# Antibody mutations at a pilin interface

The target is pilin from Eubacteriales, possibly a single domain of it: MLTAIAIPVFTAQLEKSREATDQANLRSAYAEQMTNLLTWDGTSTITPITVTSKQTQPNWQSNNNASAIMIADGINGSNGQSGFSATAKTGGATWEIGADTTNMKITCK

The starting antibody Fv, numbered sequentially along each of VH and VL: VH: QVQLVQSGAEVKKPGSSVKVSCKASGGTSSNPAFSWVRQAPGQGLEWMGGINGFNGRTNYAQKFQGRVTITADESSAYMELSSLRSEDTAVYYCATIVFLDYSAVMAYWGQGTLVTVSS VL: DIQMTQSPSTLSASVGDRVTITCRASQNVYDYLAWYQQKPGKAPNLLIYKASNLLTGVPSRFSGSGSGTEFTLTISSLQPDDLATYYCQQSRKGQTFGQGTKVEVK

The two are predicted to dock like this:
């Protein structure tokens, strides 16, 4: 009885843990790229940061099955920019976290 | 579409300084990144340095470190070259940096400013 | 600073010829390399970014290849309008141009 109920609950908790890891890695990449953007000398390429997804299910299970989740607020003074969002990806896919120096924002693909 | 307009031609004596201005218009950014590139008569392009107009950070080519000062305000950049020599006779270009597929490129160029250094 | 060495310095070719210009970096620049065309009396124009991507509006006879330290600009069939000087430029660390290749049409 308990084992049959505990296995499905454990599997769901593993997926939420994978999504939490992905979101933490995305926030870390965003923070790094924001620092690169704000300290950019105007001359050199800012190389994108790759984050490999750990989540295994479509959408963000931990956020009501949403297709995208807000990771961080946008830069103060960015013209018309909303916050930094990431579309869910299945395991082994990648997010590419880049800098847009023209619009002073961080991008996620 | 960004347009860059530079200040007019200058004639300078050796040992003096020159300051060339570059005004950007037509873009959505009020503080673009600027680079300065010069070209001596019959010679190639030579990058001098650049500035992030948002934060004022600069990067100078080693050859010009100590003689060049690049500054910017909201829509303009300025390049000052000191201790001028006859070898500094060149056309001085400003350009803006954009990222295309994450690669920094000089997409928009000013018309160039001729600086002649002669006795 | 990263040094960029471009060859040849001058190239003379007939209309319709395949033209190849090479560019070598002193350090790995990955694919952060651009090619510019400069016609006499004009500012340079961007042709190719990120080693191989053709800017919109540039004729398809232009192509770029390479990565790391070795790069090539190719004009598959030289036209009279291609009389210009061509520069490679790295953007991994600051900016550095090659010394240029002047292309003359016979």

All structures and binding changes here are computational predictions, not laboratory measurements.

## The heavy-chain loops and CDR-L1

Step 1. In what direction, if any, does VH A104G + VL Y32D move predicted binding?

Result: Sharply downward, so the starting design remains the reference, the best design so far. VH Ala104 in CDR-H3 makes a backbone hydrogen bond to pilin Thr45, while VL Tyr32 in CDR-L1 rests against Thr45 and hydrogen-bonds to Thr47. The variant cannot be placed reliably. Losing the ring or loosening CDR-H3 with glycine could be responsible.

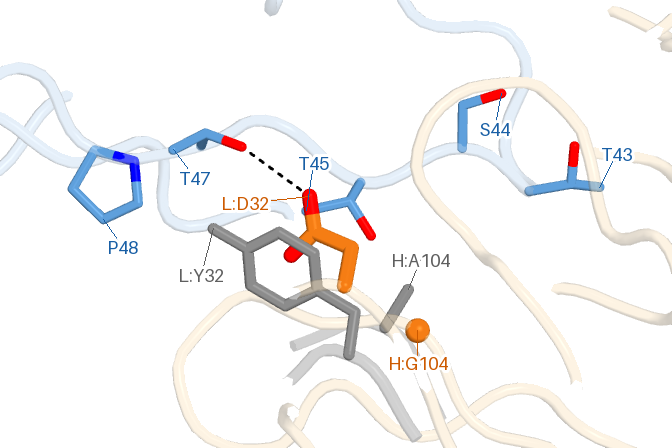
VL Y32D and VH A104G near pilin Thr45 and Thr47, with old side chains gray, new ones orange and target residues blue. Each close-up shows one of several predicted models, with close polar atoms joined by dashes; the text goes by what most predictions agree on, which may be fewer bonds.

Step 2. Is the predicted effect of VH G50Y + VH A104S on affinity positive, negative or null?

Result: Strongly negative, and the reference stays. VH Gly50 in CDR-H2 only grazes pilin Asp41 and Thr43. A tyrosine may not fit there, though the serine could also disturb the VH 104 bond to pilin Thr45. No dependable complex emerges to settle the matter.

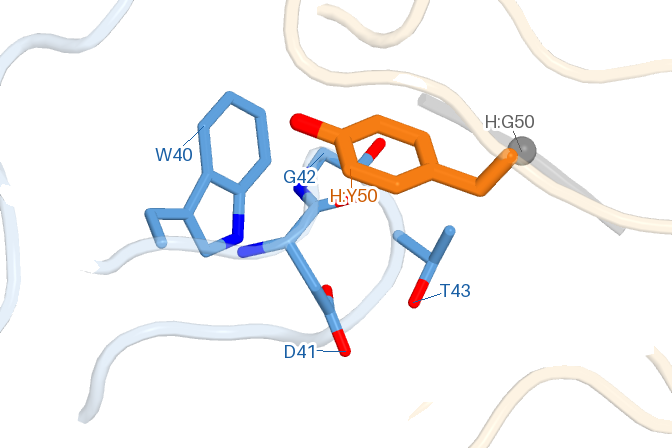
VH G50Y laid onto the earlier design's pose, beside pilin Trp40 to Thr43.

Step 3. What verdict describes the predicted binding consequence of VH N52S + VH S103V?

Result: Improvement, and both mutations enter the reference. VH Asn52 in CDR-H2 lies against pilin Trp40 and Asp41 and hydrogen-bonds to their backbone, whereas serine only brushes them. VH 103 in CDR-H3 hardly reaches pilin Thr45 before or after, but VH Ala104 now settles against it. These contacts do not readily explain the gain, and neither mutation can take sole credit.

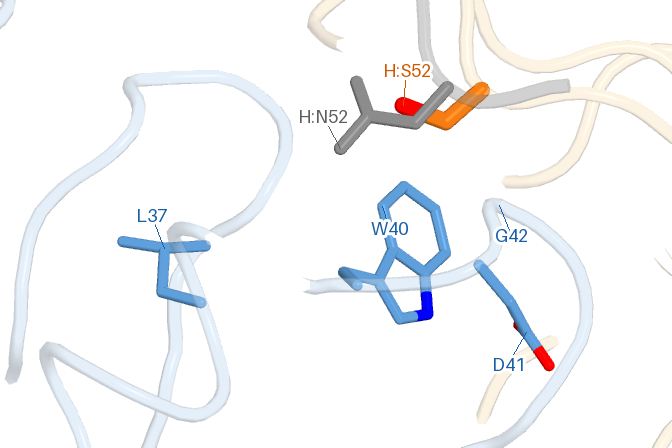
VH N52S beside pilin Trp40, Asp41 and Gly42.

Step 4. Would dropping VH G50D from the panel mean missing a predicted better binder?

Result: No, drop it; predicted binding falls steeply. Where the glycine skims pilin Asp41 and Thr43, aspartate leaves no trustworthy binding arrangement. A carboxylate is probably hard to accommodate in a tight space beside an acidic target residue.

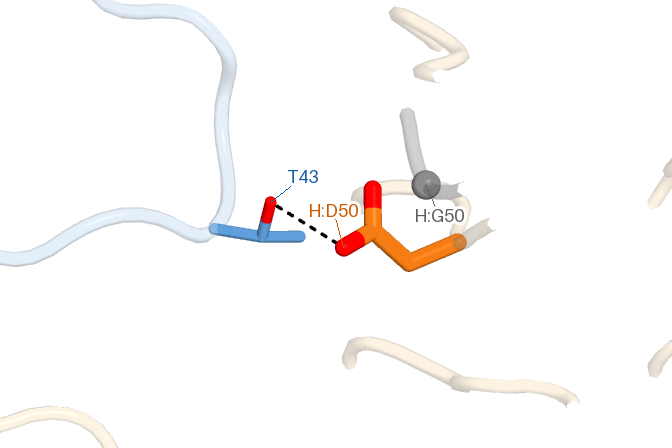
VH G50D near pilin Thr43.

## CDR-L3 and the heavy-chain loops

Step 5. Which way, if any, does VH N59T + VL G94A shift predicted binding?

Result: It stays about level, and the reference is unchanged. VH Asn59 in CDR-H2 hydrogen-bonds to pilin Asp41 and Thr43, while threonine bonds only to the Asp41 backbone. VL 94 in CDR-L3 loses its backbone bond to pilin Ser44, and VH Phe99 leaves Thr45. These contacts appear dispensable.

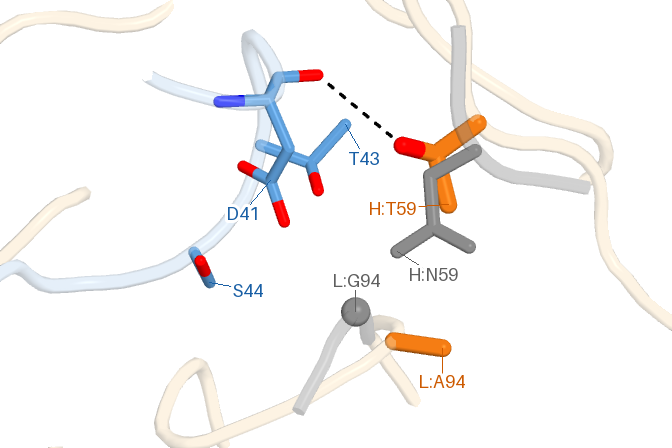
VH N59T and VL G94A with pilin Asp41, Thr43 and Ser44.

Step 6. Is the expected effect of VH D101Q + VL S91L positive, negative or null?

Result: Negative, so neither is kept. Neutral glutamine gives up the salt bridge from VH Asp101 in CDR-H3 to pilin Lys109. In CDR-L3, VL Leu91 keeps the backbone bonds to pilin Thr45 but lacks serine's bonding hydroxyl. VH Phe99 also trades pilin Trp40, Thr45 and Ile46 for Asp100. Either polar loss could contribute.

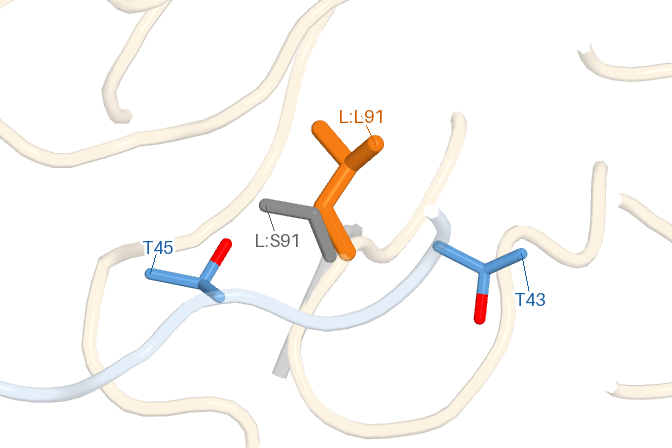
VL S91L beside pilin Thr43 and Thr45.

Step 7. What is VH F99S predicted to do to binding?

Result: Improvement, giving a new reference. The CDR-H3 phenylalanine lies against pilin Trp40, Thr45, Ile46 and Thr101. Serine instead hydrogen-bonds to the side chain and backbone of Thr101, and through its own backbone to Thr102. Although VH Ala104 no longer leans on pilin Thr45, a small polar residue seems to suit this threonine-rich spot better than a ring.

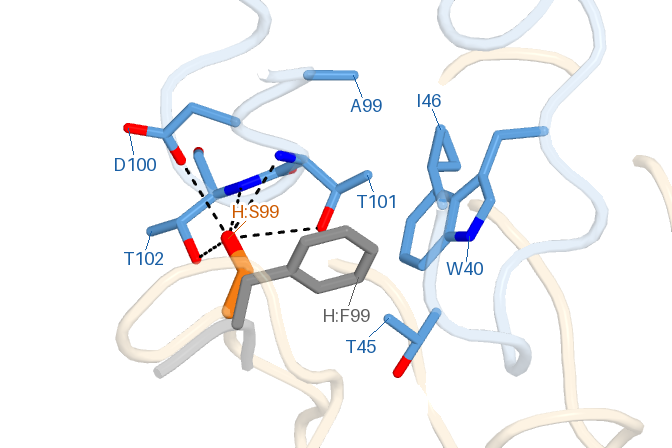
VH F99S among pilin Trp40, Thr45, Ile46, Thr101 and Thr102.

Step 8. If VL R92L is left out, is a predicted better binder lost?

Result: No, modelled binding is about the same, and it is not adopted. This CDR-L3 arginine only skirts pilin Ser44 and Thr45, and leucine adds just a faint touch on Thr47. The position probably contributes too little for its charge to matter.

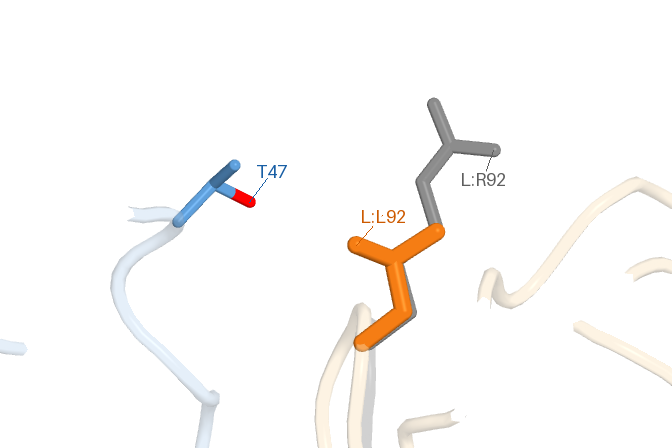
VL R92L near pilin Thr47.

## CDR-H3 and its neighbours

Step 9. In what direction, if any, does VH S52P + VH I97F move computed binding?

Result: Downward, and the reference holds. VH Ser52, now resting on pilin Trp40, becomes a proline that also meets Asp41 and Gly42. In CDR-H3, VH Phe97 adds pilin Gly42 to isoleucine's Trp40 and Thr43 contacts, while VL Gln95 stops pressing on Thr43. Broader contact does not help, perhaps because rigidity or bulk displaces the target loop.

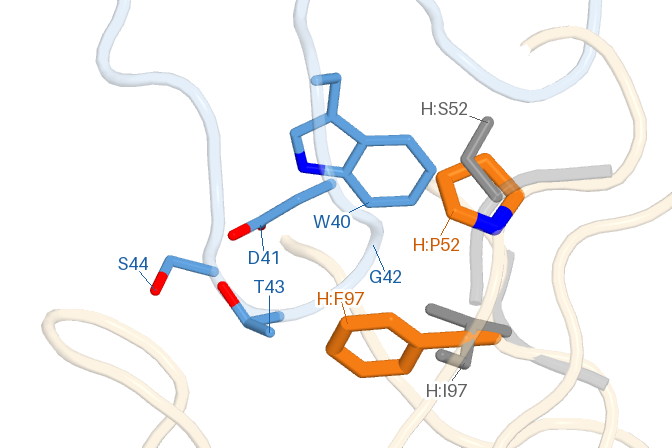
VH I97F and VH S52P against pilin Trp40 to Ser44.

Step 10. Is VH I97T + VL S91Y positive, negative or null for predicted affinity?

Result: Negative, so both are set aside. VH Thr97 scarcely reaches pilin Trp40, which isoleucine contacts firmly, and VL Tyr91 retains only part of serine's bonding to Thr45. VH Ala104 loses its bond to pilin Thr45 and VH Asn59 its bond to Asp41, though VH Ser52 and Arg57 gain Asp41 contacts. As in step 6, a weaker hold on Thr45 is a plausible but unisolated cause.

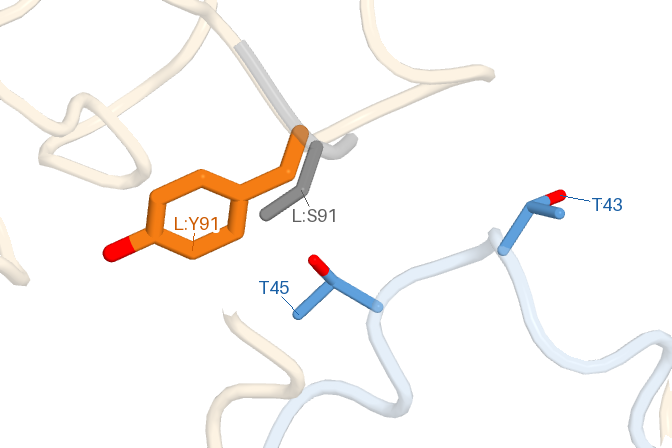
VL S91Y next to pilin Thr43 and Thr45.

Step 11. Which verdict sums up the modelled binding consequence of VH Y102R?

Result: Decline, and the tyrosine stays. This CDR-H3 residue covers pilin Pro48 and strand residue Gly98 and hydrogen-bonds to Thr107. Arginine keeps the Gly98 and Thr107 contacts and forms a salt bridge with Glu96, but leaves Pro48 and lies against Lys109. Repulsion from that lysine may outweigh the new bridge.

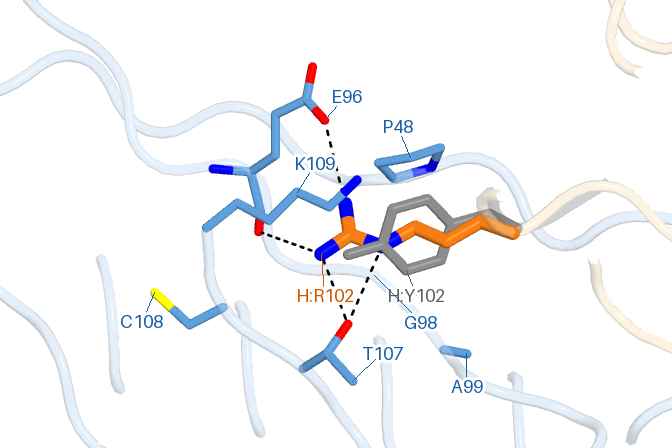
VH Y102R with pilin Pro48, Glu96, Gly98, Thr107 and Lys109.

## Along the pilin loop from Thr39 to Ser44

Step 12. Would discarding VH I51L + VL G94L forfeit a predicted better binder?

Result: No, expected binding hardly changes, so the reference stands. VH 51 in CDR-H2 is marginal to pilin Gly42 as either residue. VL Leu94 preserves the backbone bond to pilin Ser44, which evidently does not require glycine. VH Asn59 exchanges its contacts with pilin Asp41 and Thr43 for a bond to the Asp41 backbone.

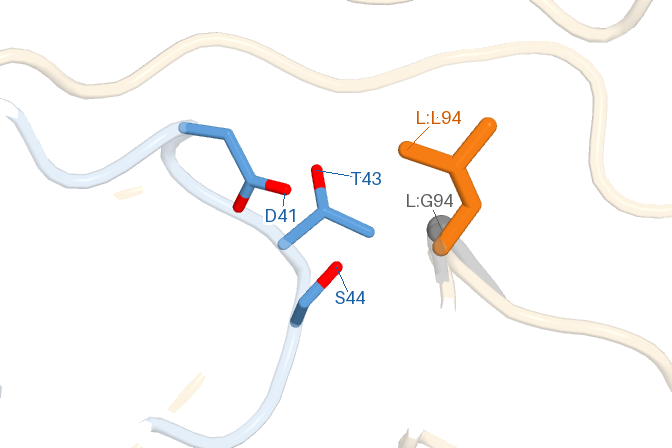
VL G94L near pilin Asp41, Thr43 and Ser44.

Step 13. Where, if anywhere, does VH G50S take predicted binding?

Result: It stays put, and glycine is retained. Serine turns a glancing contact into hydrogen bonds with pilin Thr43 and the backbone of Asp41 and Gly42. VH Ser52 and Arg57 gain contact with pilin Asp41, but VH Asn59 and Ile97 let go of Thr43, so the changes may cancel. Given steps 2 and 4, this site appears to accept small, neutral residues.

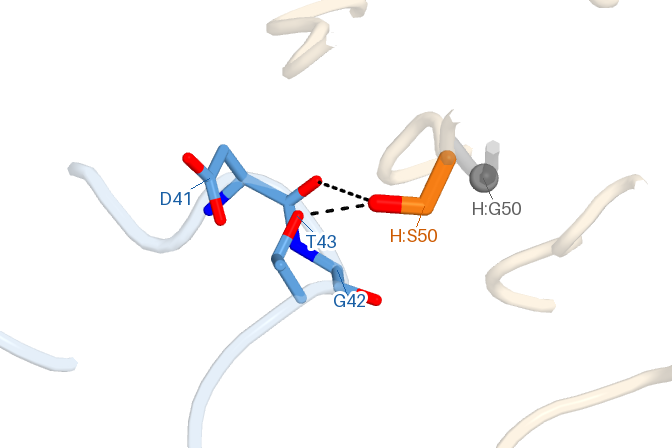
VH G50S beside pilin Asp41, Gly42 and Thr43.

Step 14. Is the computed effect of VH R57H on affinity positive, negative or null?

Result: Essentially null, leaving the reference as it is. Both CDR-H2 residues lie against pilin Thr39 and hydrogen-bond to its backbone, and histidine also reaches Asp41. Arginine's full positive charge seems unnecessary here.

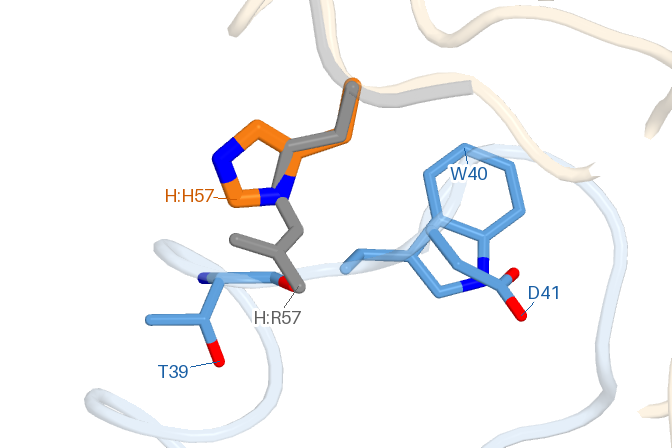
VH R57H with pilin Thr39, Trp40 and Asp41.

## CDR-H3, CDR-L3 and the end of CDR-H2

Step 15. What is the predicted binding consequence of VH I97V + VH Y102L?

Result: Improvement, and the pair joins the reference. VH Val97 keeps isoleucine's contact with pilin Trp40 but releases Thr43. VH Leu102 gives up pilin Pro48 and the Thr107 hydrogen bond, lying instead on Gly98 and Asp100. Smaller nonpolar side chains may let CDR-H3 sit more comfortably, though their separate contributions are unknown.

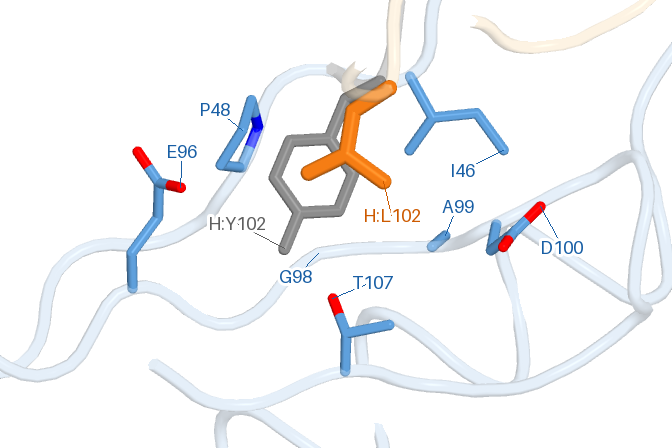
VH Y102L near pilin Pro48, Gly98, Asp100 and Thr107.

Step 16. Does omitting VH V97T + VL G94L mean overlooking a predicted better binder?

Result: No, it is predicted to bind similarly and is not carried forward. VH Thr97, shaped like valine, still meets pilin Trp40, and VL Leu94 still bonds to Ser44. Contacts around pilin Asp41 grow while some with Gly42 and Thr43 lapse. Threonine's tolerance here casts further suspicion on VL S91Y in step 10, although the backgrounds differ.

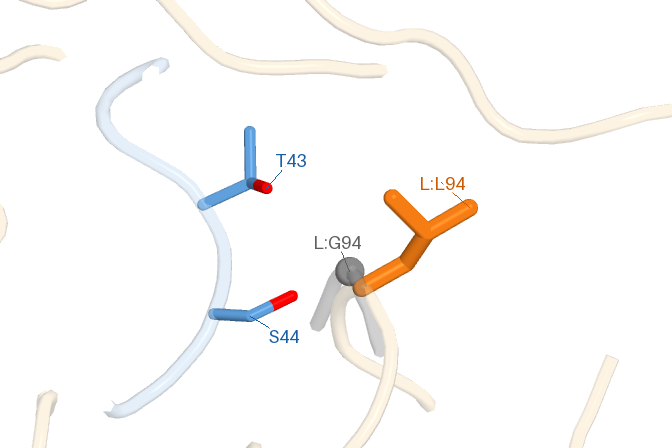
VL G94L beside pilin Thr43 and Ser44.

Step 17. In what direction, if any, does VH N59M move expected binding?

Result: Neither way, so asparagine remains. Methionine stays against pilin Asp41 but loses the hydrogen bonds to Asp41 and Thr43. As in step 5, those bonds seem to add little.

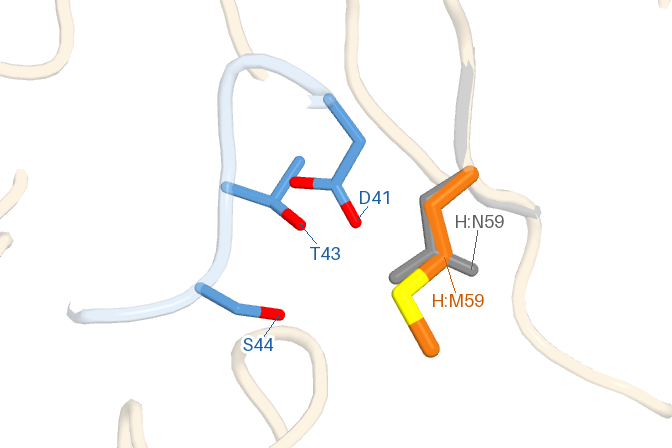
VH N59M near pilin Asp41, Thr43 and Ser44.

Step 18. Is VH N59D predicted to have a positive, negative or null effect?

Result: About null, and the reference is unchanged. Aspartate loses the same bonds and puts a negative charge beside pilin Asp41, while VH Ser52 and Arg57 gain contacts with that residue. These may compensate, or VH 59 may simply tolerate charge better than VH 50.

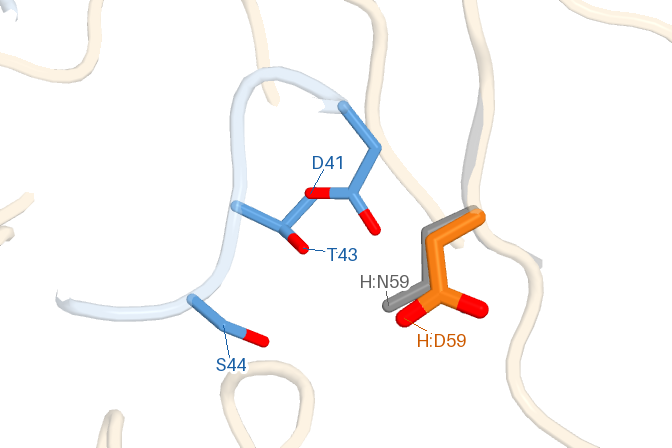
VH N59D with pilin Asp41, Thr43 and Ser44.

## The whole interface

The best design is the reference from step 15, carrying VH N52S + I97V + F99S + Y102L + S103V. It is predicted to bind far better than the start, with a confidently modelled interface.

Its sequence is: VH: QVQLVQSGAEVKKPGSSVKVSCKASGGTSSNPAFSWVRQAPGQGLEWMGGISGFNGRTNYAQKFQGRVTITADESSAYMELSSLRSEDTAVYYCATVVSLDLVAVMAYWGQGTLVTVSS VL: DIQMTQSPSTLSASVGDRVTITCRASQNVYDYLAWYQQKPGKAPNLLIYKASNLLTGVPSRFSGSGSGTEFTLTISSLQPDDLATYYCQQSRKGQTFGQGTKVEVK

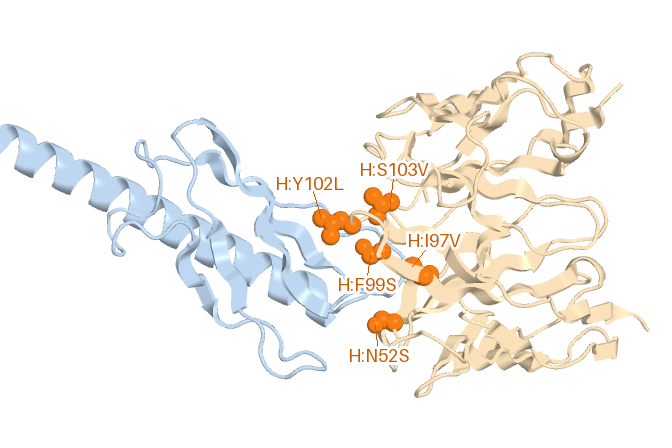
The final complex, with pilin pale blue, the antibody pale orange and side chains that differ from the start as orange spheres.

The predictions favor a binder that cradles the pilin loop from Trp40 to Thr47. Pilin Trp40 is met by compact residues, VH Ala33, Ser52 and Val97, with VH Asn55 bonding to its backbone. Pilin Thr45 and Thr47 are held by VL Ser91, VL Tyr32 and the VH Ala104 backbone. These are worth preserving, since every variant that changes them is predicted to bind worse, though always with a second mutation present.

Elsewhere, the predictions favor a small polar residue at VH 99, near pilin Thr101 and Thr102, and an uncharged one such as leucine at VH 102, over pilin Gly98 and Asp100. VH 50 is best kept as glycine or serine, while VH 57, VH 59, VL 92 and VL 94 tolerate the replacements tried. The clearest things to avoid are aspartate at VH 50 and arginine at VH 102 beside pilin Lys109. Bulky residues at VH 50, VH 97 and VL 91 are also suspect, on evidence from paired mutations.